The target is an enoyl-CoA hydratase from the Terrabacteria group.

Target sequence: MQLKPGDHASLSKTITPEDVAEFARITSDTNPLHLDEEYAKQTRFGGRIVHGMLGASLISAVIGTALGGPIYLGQTLKFVKPIRIGETITATAEVIAVREDKHIVTLKTIVTNERGEEVIVGEATVLPI

Starting nanobody, numbered sequentially along the chain: QVQLVESGGGLVQPGGSLRLSCAASGFTFSDRIMSWVRQAPGEGFEWVSSIFKGGITLDGDSAKGRFTTSRDDAKNTLYLQMSNLQPEDTGVYYCATGGAGRRIKEYDSWGQGTQVTVSS

In silico complex, binder last:
Amino acid sequence: MQLKPGDHASLSKTITPEDVAEFARITSDTNPLHLDEEYAKQTRFGGRIVHGMLGASLISAVIGTALGGPIYLGQTLKFVKPIRIGETITATAEVIAVREDKHIVTLKTIVTNERGEEVIVGEATVLPI
Amino acid sequence: QVQLVESGGGLVQPGGSLRLSCAASGFTFSDRIMSWVRQAPGEGFEWVSSIFKGGITLDGDSAKGRFTTSRDDAKNTLYLQMSNLQPEDTGVYYCATGGAGRRIKEYDSWGQGTQVTVSS
């Protein structure tokens, strides 16, 4: 696949309670902040929030599908805002650099909520096959 | 026999919006990568966007922020929502399948295209 800076791939997904329960089951991340509304109401979040890593996992789907199944070399993540259950989030990966001599692609990665706020920010490096 | 039929083109003023549709038949639409490609007068083909199974999109730089590609697998229909159109967006817009991104010569089926004209 021939990628250029400015090319971007994205996926929007509404995160359901069922998605959160399944992510907790698969990953064993059963932190009550994500699963127990009464517990979560007592925190500064005022209710349950989606696993940060569930939100971030959409970045992997975007890169793996739209960029031709590249080898994933690295990913940085900063969790800057919570994601609420029932929100639609959008994961975007934008090509910011292509190293022709090493075939390494550097991507700016963000996840945004319905209000356009960045909830997760980071950078990925991949090796196209 | 694969059939792709674009519609929704027309004449708009700068800053206007259009929604293009592509009706697909003759294949399992939900399993295929679908793409939009355009050709300005006197120019070669320019890849606009591709959309994958599950709704993941890949867009070139010219579509950033102004064009949104979507699909309705139940209706076998691909869409391109264009906003803030400018004269340089003028051209014939084609629906295609069989590939993604700039290697458009590898695509296996194309529609006949729909004309978009942006002029005051």

All structures and effects described here come from computation, not from experiment.

The first candidate is F52G. Predicted effect on affinity: strongly detrimental. In the parent sequence, Phe52 of the binder's CDR2 rests against Thr65 and Ala66 in a target helix. Glycine leaves no side chain to cover that patch, which probably explains why no reliable complex is obtained.

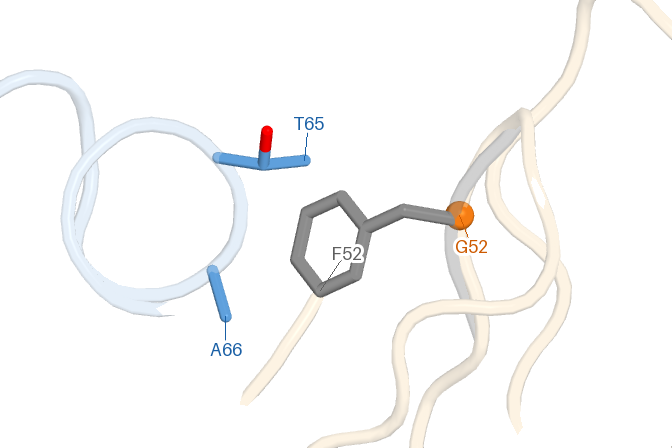
F52G overlaid on the parent's pose beside target Thr65 and Ala66, with the old side chain gray, the new one orange and target residues blue. The close-ups each come from a single predicted structure, whose polar contacts are dashed; a bond that most other predictions lack is treated as absent in the text.

The modeled complex suggests that F52L, versus the parent sequence, greatly loosens binding. Leucine is hydrophobic like phenylalanine, yet the binder no longer docks convincingly. A shorter, branched side chain may fit target Thr65 and Ala66 less well than the ring does.

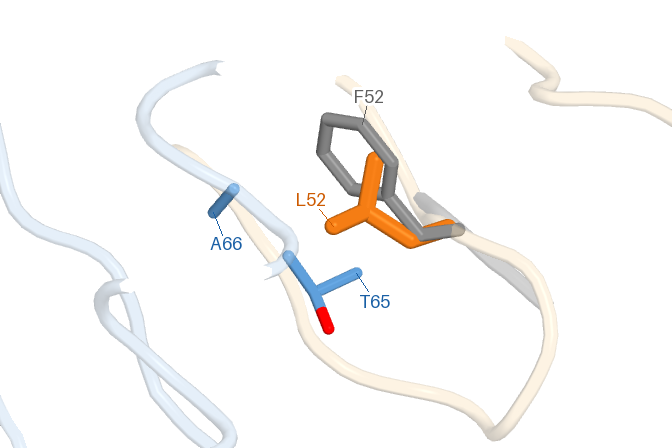
F52L overlaid on the parent's pose, with target Thr65 and Ala66.

Following R102Q, the complex is predicted to be far less stable. Binder Arg102, in CDR3, forms a salt bridge with target Asp7 and lies against Lys4, despite their like charges. Neutral glutamine cannot keep the salt bridge, a likely reason that its binding mode is uncertain.

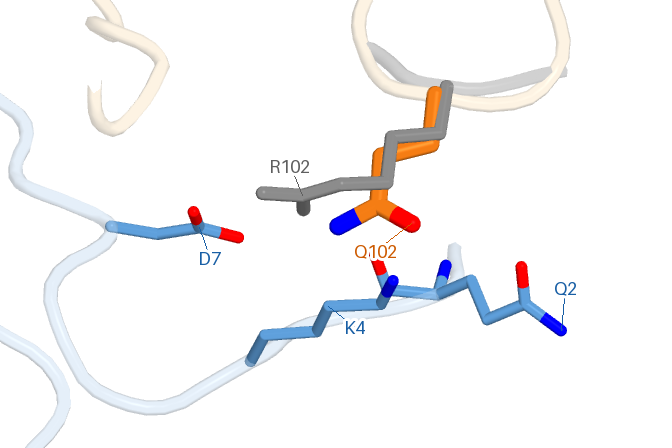
R102Q overlaid on the parent's pose, with target Gln2, Lys4 and Asp7.

Next is D59T. Expected effect on affinity: beneficial. Both residues at this CDR2 position pack against target His8 and share a backbone hydrogen bond with it. The differences appear nearby: binder Leu58 now reaches target Ala66, and framework Asp61 gains a backbone hydrogen bond to target Asp7, although this brings two negative charges close. Threonine favors extended backbones and may help CDR2 lie along the target strand. D59T is carried into the parent sequence.

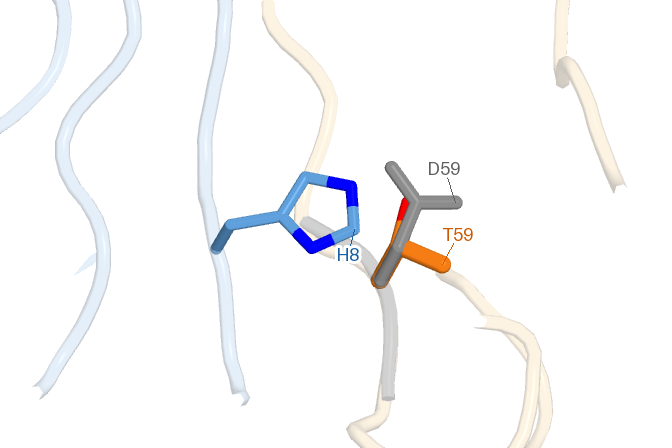
D59T beside target His8.

Modeling suggests that G54V weakens binding sharply, leaving no dependable pose. Binder Gly54, in CDR2, only grazes target Leu11, so the contacts do not explain the result. The loop may need a backbone shape that glycine adopts easily and valine resists.

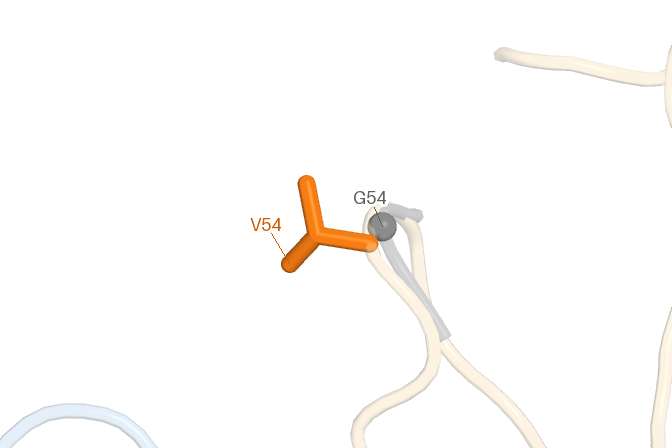
G54V overlaid on the parent's pose, with no target residue near enough to be drawn.

After L58V, the computed complex is much less stable. In the current parent, Leu58 of CDR2 packs against target Ala66. Valine is one carbon shorter and branches next to the backbone, so it may fall short of that surface. The candidate cannot be placed on the target with confidence.

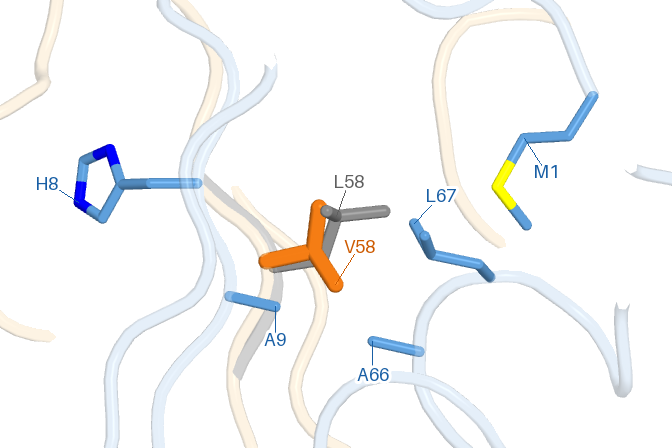
L58V overlaid on the parent's pose, with target Met1, His8, Ala9, Ala66 and Leu67.

The following candidate is I56A. Predicted effect on affinity: beneficial. Binder Ile56, in CDR2, touches target Leu11, Ala61, Val62 and Thr65, whereas alanine keeps only Leu11. Binder Leu58 also loses its contact with Ala66. These losses do not account for the gain, though a smaller side chain may let the loop settle more comfortably between the target's strand and helix. I56A joins D59T in the parent sequence.

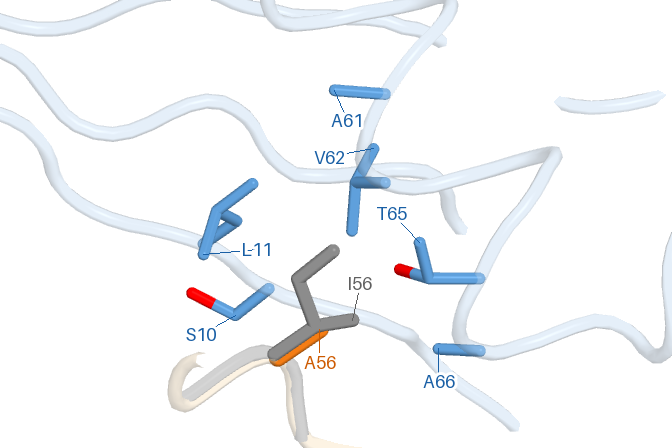
I56A among target Ser10, Leu11, Ala61, Val62, Thr65 and Ala66.

The model indicates that G55L, relative to the parent sequence, loosens binding severely. Binder Gly55, also in CDR2, just brushes target Ser10 and Leu11. With leucine there, no credible complex emerges. The added bulk may crowd the target strand or distort a turn that relies on glycine.

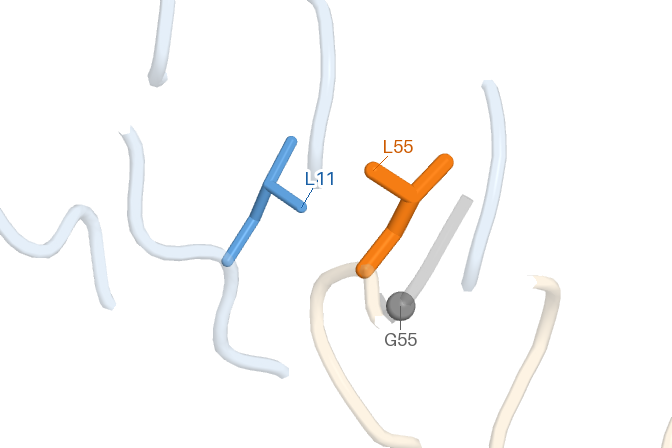
G55L overlaid on the parent's pose, with target Leu11.

With F52L, now made alongside Thr59 and Ala56, the complex is expected to be far less stable. Binder Phe52 still covers target Thr65 and Ala66 in this parent, and leucine again yields no trustworthy pose. The two accepted swaps apparently do not compensate for it.

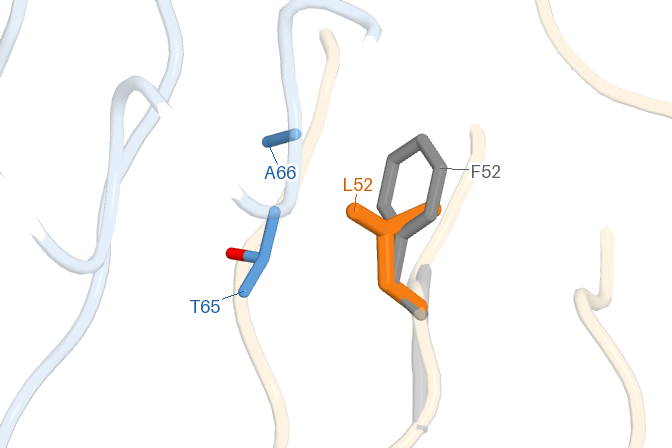
F52L overlaid on the updated parent's pose, with target Thr65 and Ala66.

Next comes G55Y. Computed effect on affinity: strongly detrimental. Tyrosine puts a large ring where binder Gly55 makes only glancing contact with target Ser10 and Leu11, and the docking becomes uncertain. Since aliphatic and aromatic replacements fare alike, limited room or backbone geometry seems the likelier cause than side-chain chemistry.

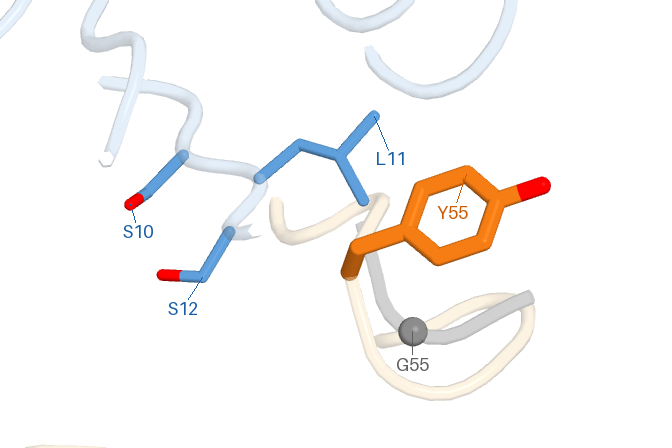
G55Y overlaid on the parent's pose, with target Ser10, Leu11 and Ser12.

The modeled complex suggests that T59D, which restores the starting residue, loosens binding. The backbone bond and packing with target His8 persist, and binder Thr57 gains a hydrogen bond to Ser10. Binder Asp61, however, loses its backbone hydrogen bond to target Asp7, along with the close approach of their charges. This supports the idea that threonine helps by positioning its neighbors.

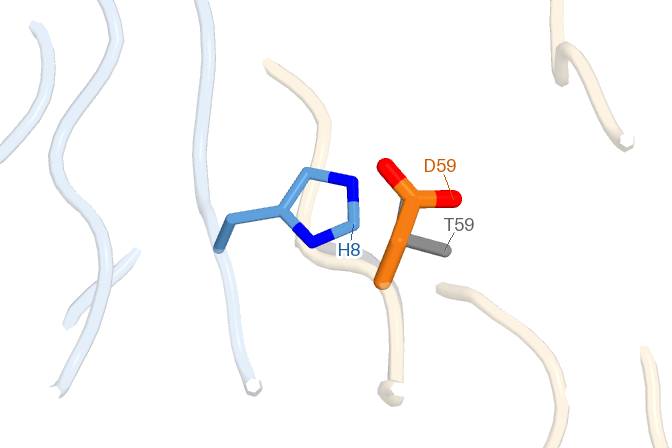
T59D beside target His8.

Following R102N, the predicted complex is much less stable, with no well-defined pose. In this parent, binder Arg102 donates a hydrogen bond to the backbone of target Gln2, besides packing on Lys4 and pairing with Asp7. Asparagine is short and uncharged. Together with the glutamine result, this suggests that polarity cannot replace arginine's reach and charge.

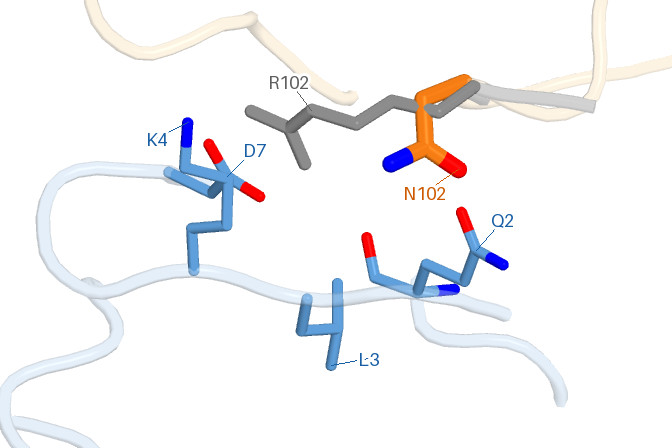
R102N overlaid on the parent's pose, with target Gln2, Leu3, Lys4 and Asp7.

The next swap is T59F. Expected effect on affinity: detrimental. Phenylalanine keeps the packing and backbone bond with target His8, and binder Thr57 picks up a hydrogen bond to Ser10. As with aspartate, though, binder Asp61 loses its backbone hydrogen bond to target Asp7. Removing the negative charge at position 59 therefore seems insufficient, and threonine's compact, branched shape may be what counts.

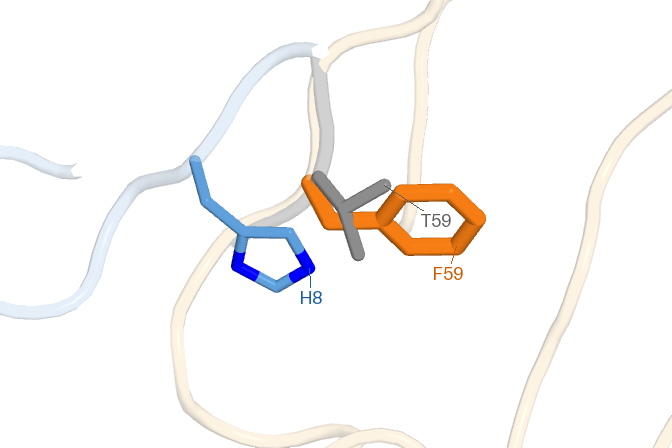
T59F beside target His8.

Modeling indicates that L58G greatly weakens binding compared with the parent sequence. Binder Leu58 now nestles against target Met1 and Ala9. Glycine removes that hydrophobic contact and makes the backbone more flexible, and no reliable arrangement is found. Considering valine too, this site appears to need leucine's length.

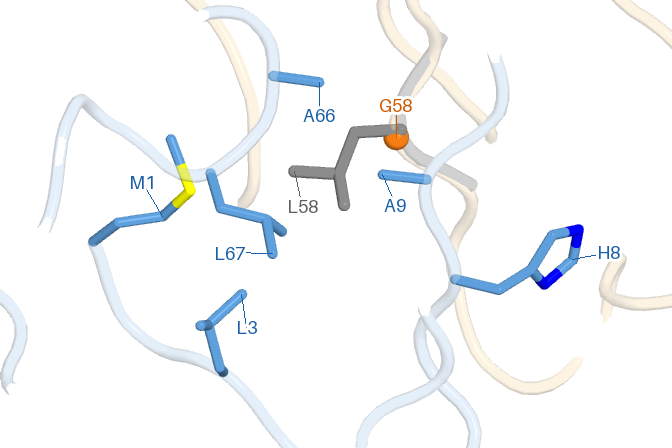
L58G overlaid on the parent's pose, with target Met1, Leu3, His8, Ala9, Ala66 and Leu67.

After F52Q, the complex is predicted to be about equally stable. Glutamine gives up the ring's contact with target Ala66 but still packs on Thr65 and adds a hydrogen bond to its backbone. Binder Leu58 also gains contact with target Leu67. That hydrogen bond, which glycine and leucine side chains cannot make, may offset the lost packing. The parent sequence keeps Phe52.

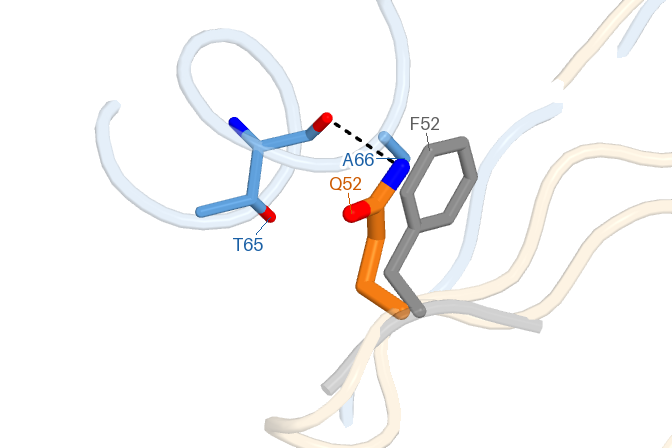
F52Q beside target Thr65 and Ala66.

The best design overall is D59T+I56A, predicted to bind far better than the starting nanobody, with a confidently modeled interface.

Final sequence: QVQLVESGGGLVQPGGSLRLSCAASGFTFSDRIMSWVRQAPGEGFEWVSSIFKGGATLTGDSAKGRFTTSRDDAKNTLYLQMSNLQPEDTGVYYCATGGAGRRIKEYDSWGQGTQVTVSS

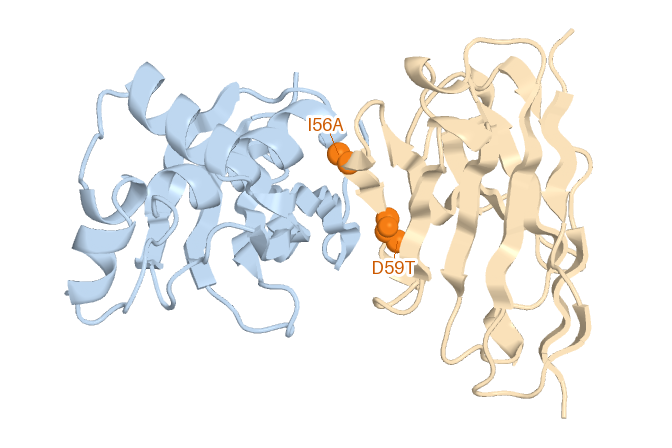
The whole final complex, with the target pale blue, the binder pale orange and the side chains that differ from the start as orange spheres.

For this target, the predictions favor a CDR2 that runs along the exposed strand, with backbone hydrogen bonds from binder Thr57 to target Ser10 and from binder Thr59 to target His8. Threonine is preferred at 59 over aspartate or phenylalanine, and it is the only one of the three accompanied by the bond from binder Asp61 to target Asp7. Binder position 58 favors leucine against target Met1 and Ala9, while position 56 does better with a small alanine against Leu11 than with isoleucine.

On either side of that strand, the models favor phenylalanine at binder position 52 to cover target Thr65 and Ala66, with hydrogen-bonding glutamine a comparable option, and a long, positive arginine at 102 to engage target Asp7 and the Gln2 backbone. They argue against glycine or leucine at 52, shortening Leu58, neutral amides at 102, and bulky replacements for the binder's Gly54 and Gly55, even though those glycines hardly contact the target.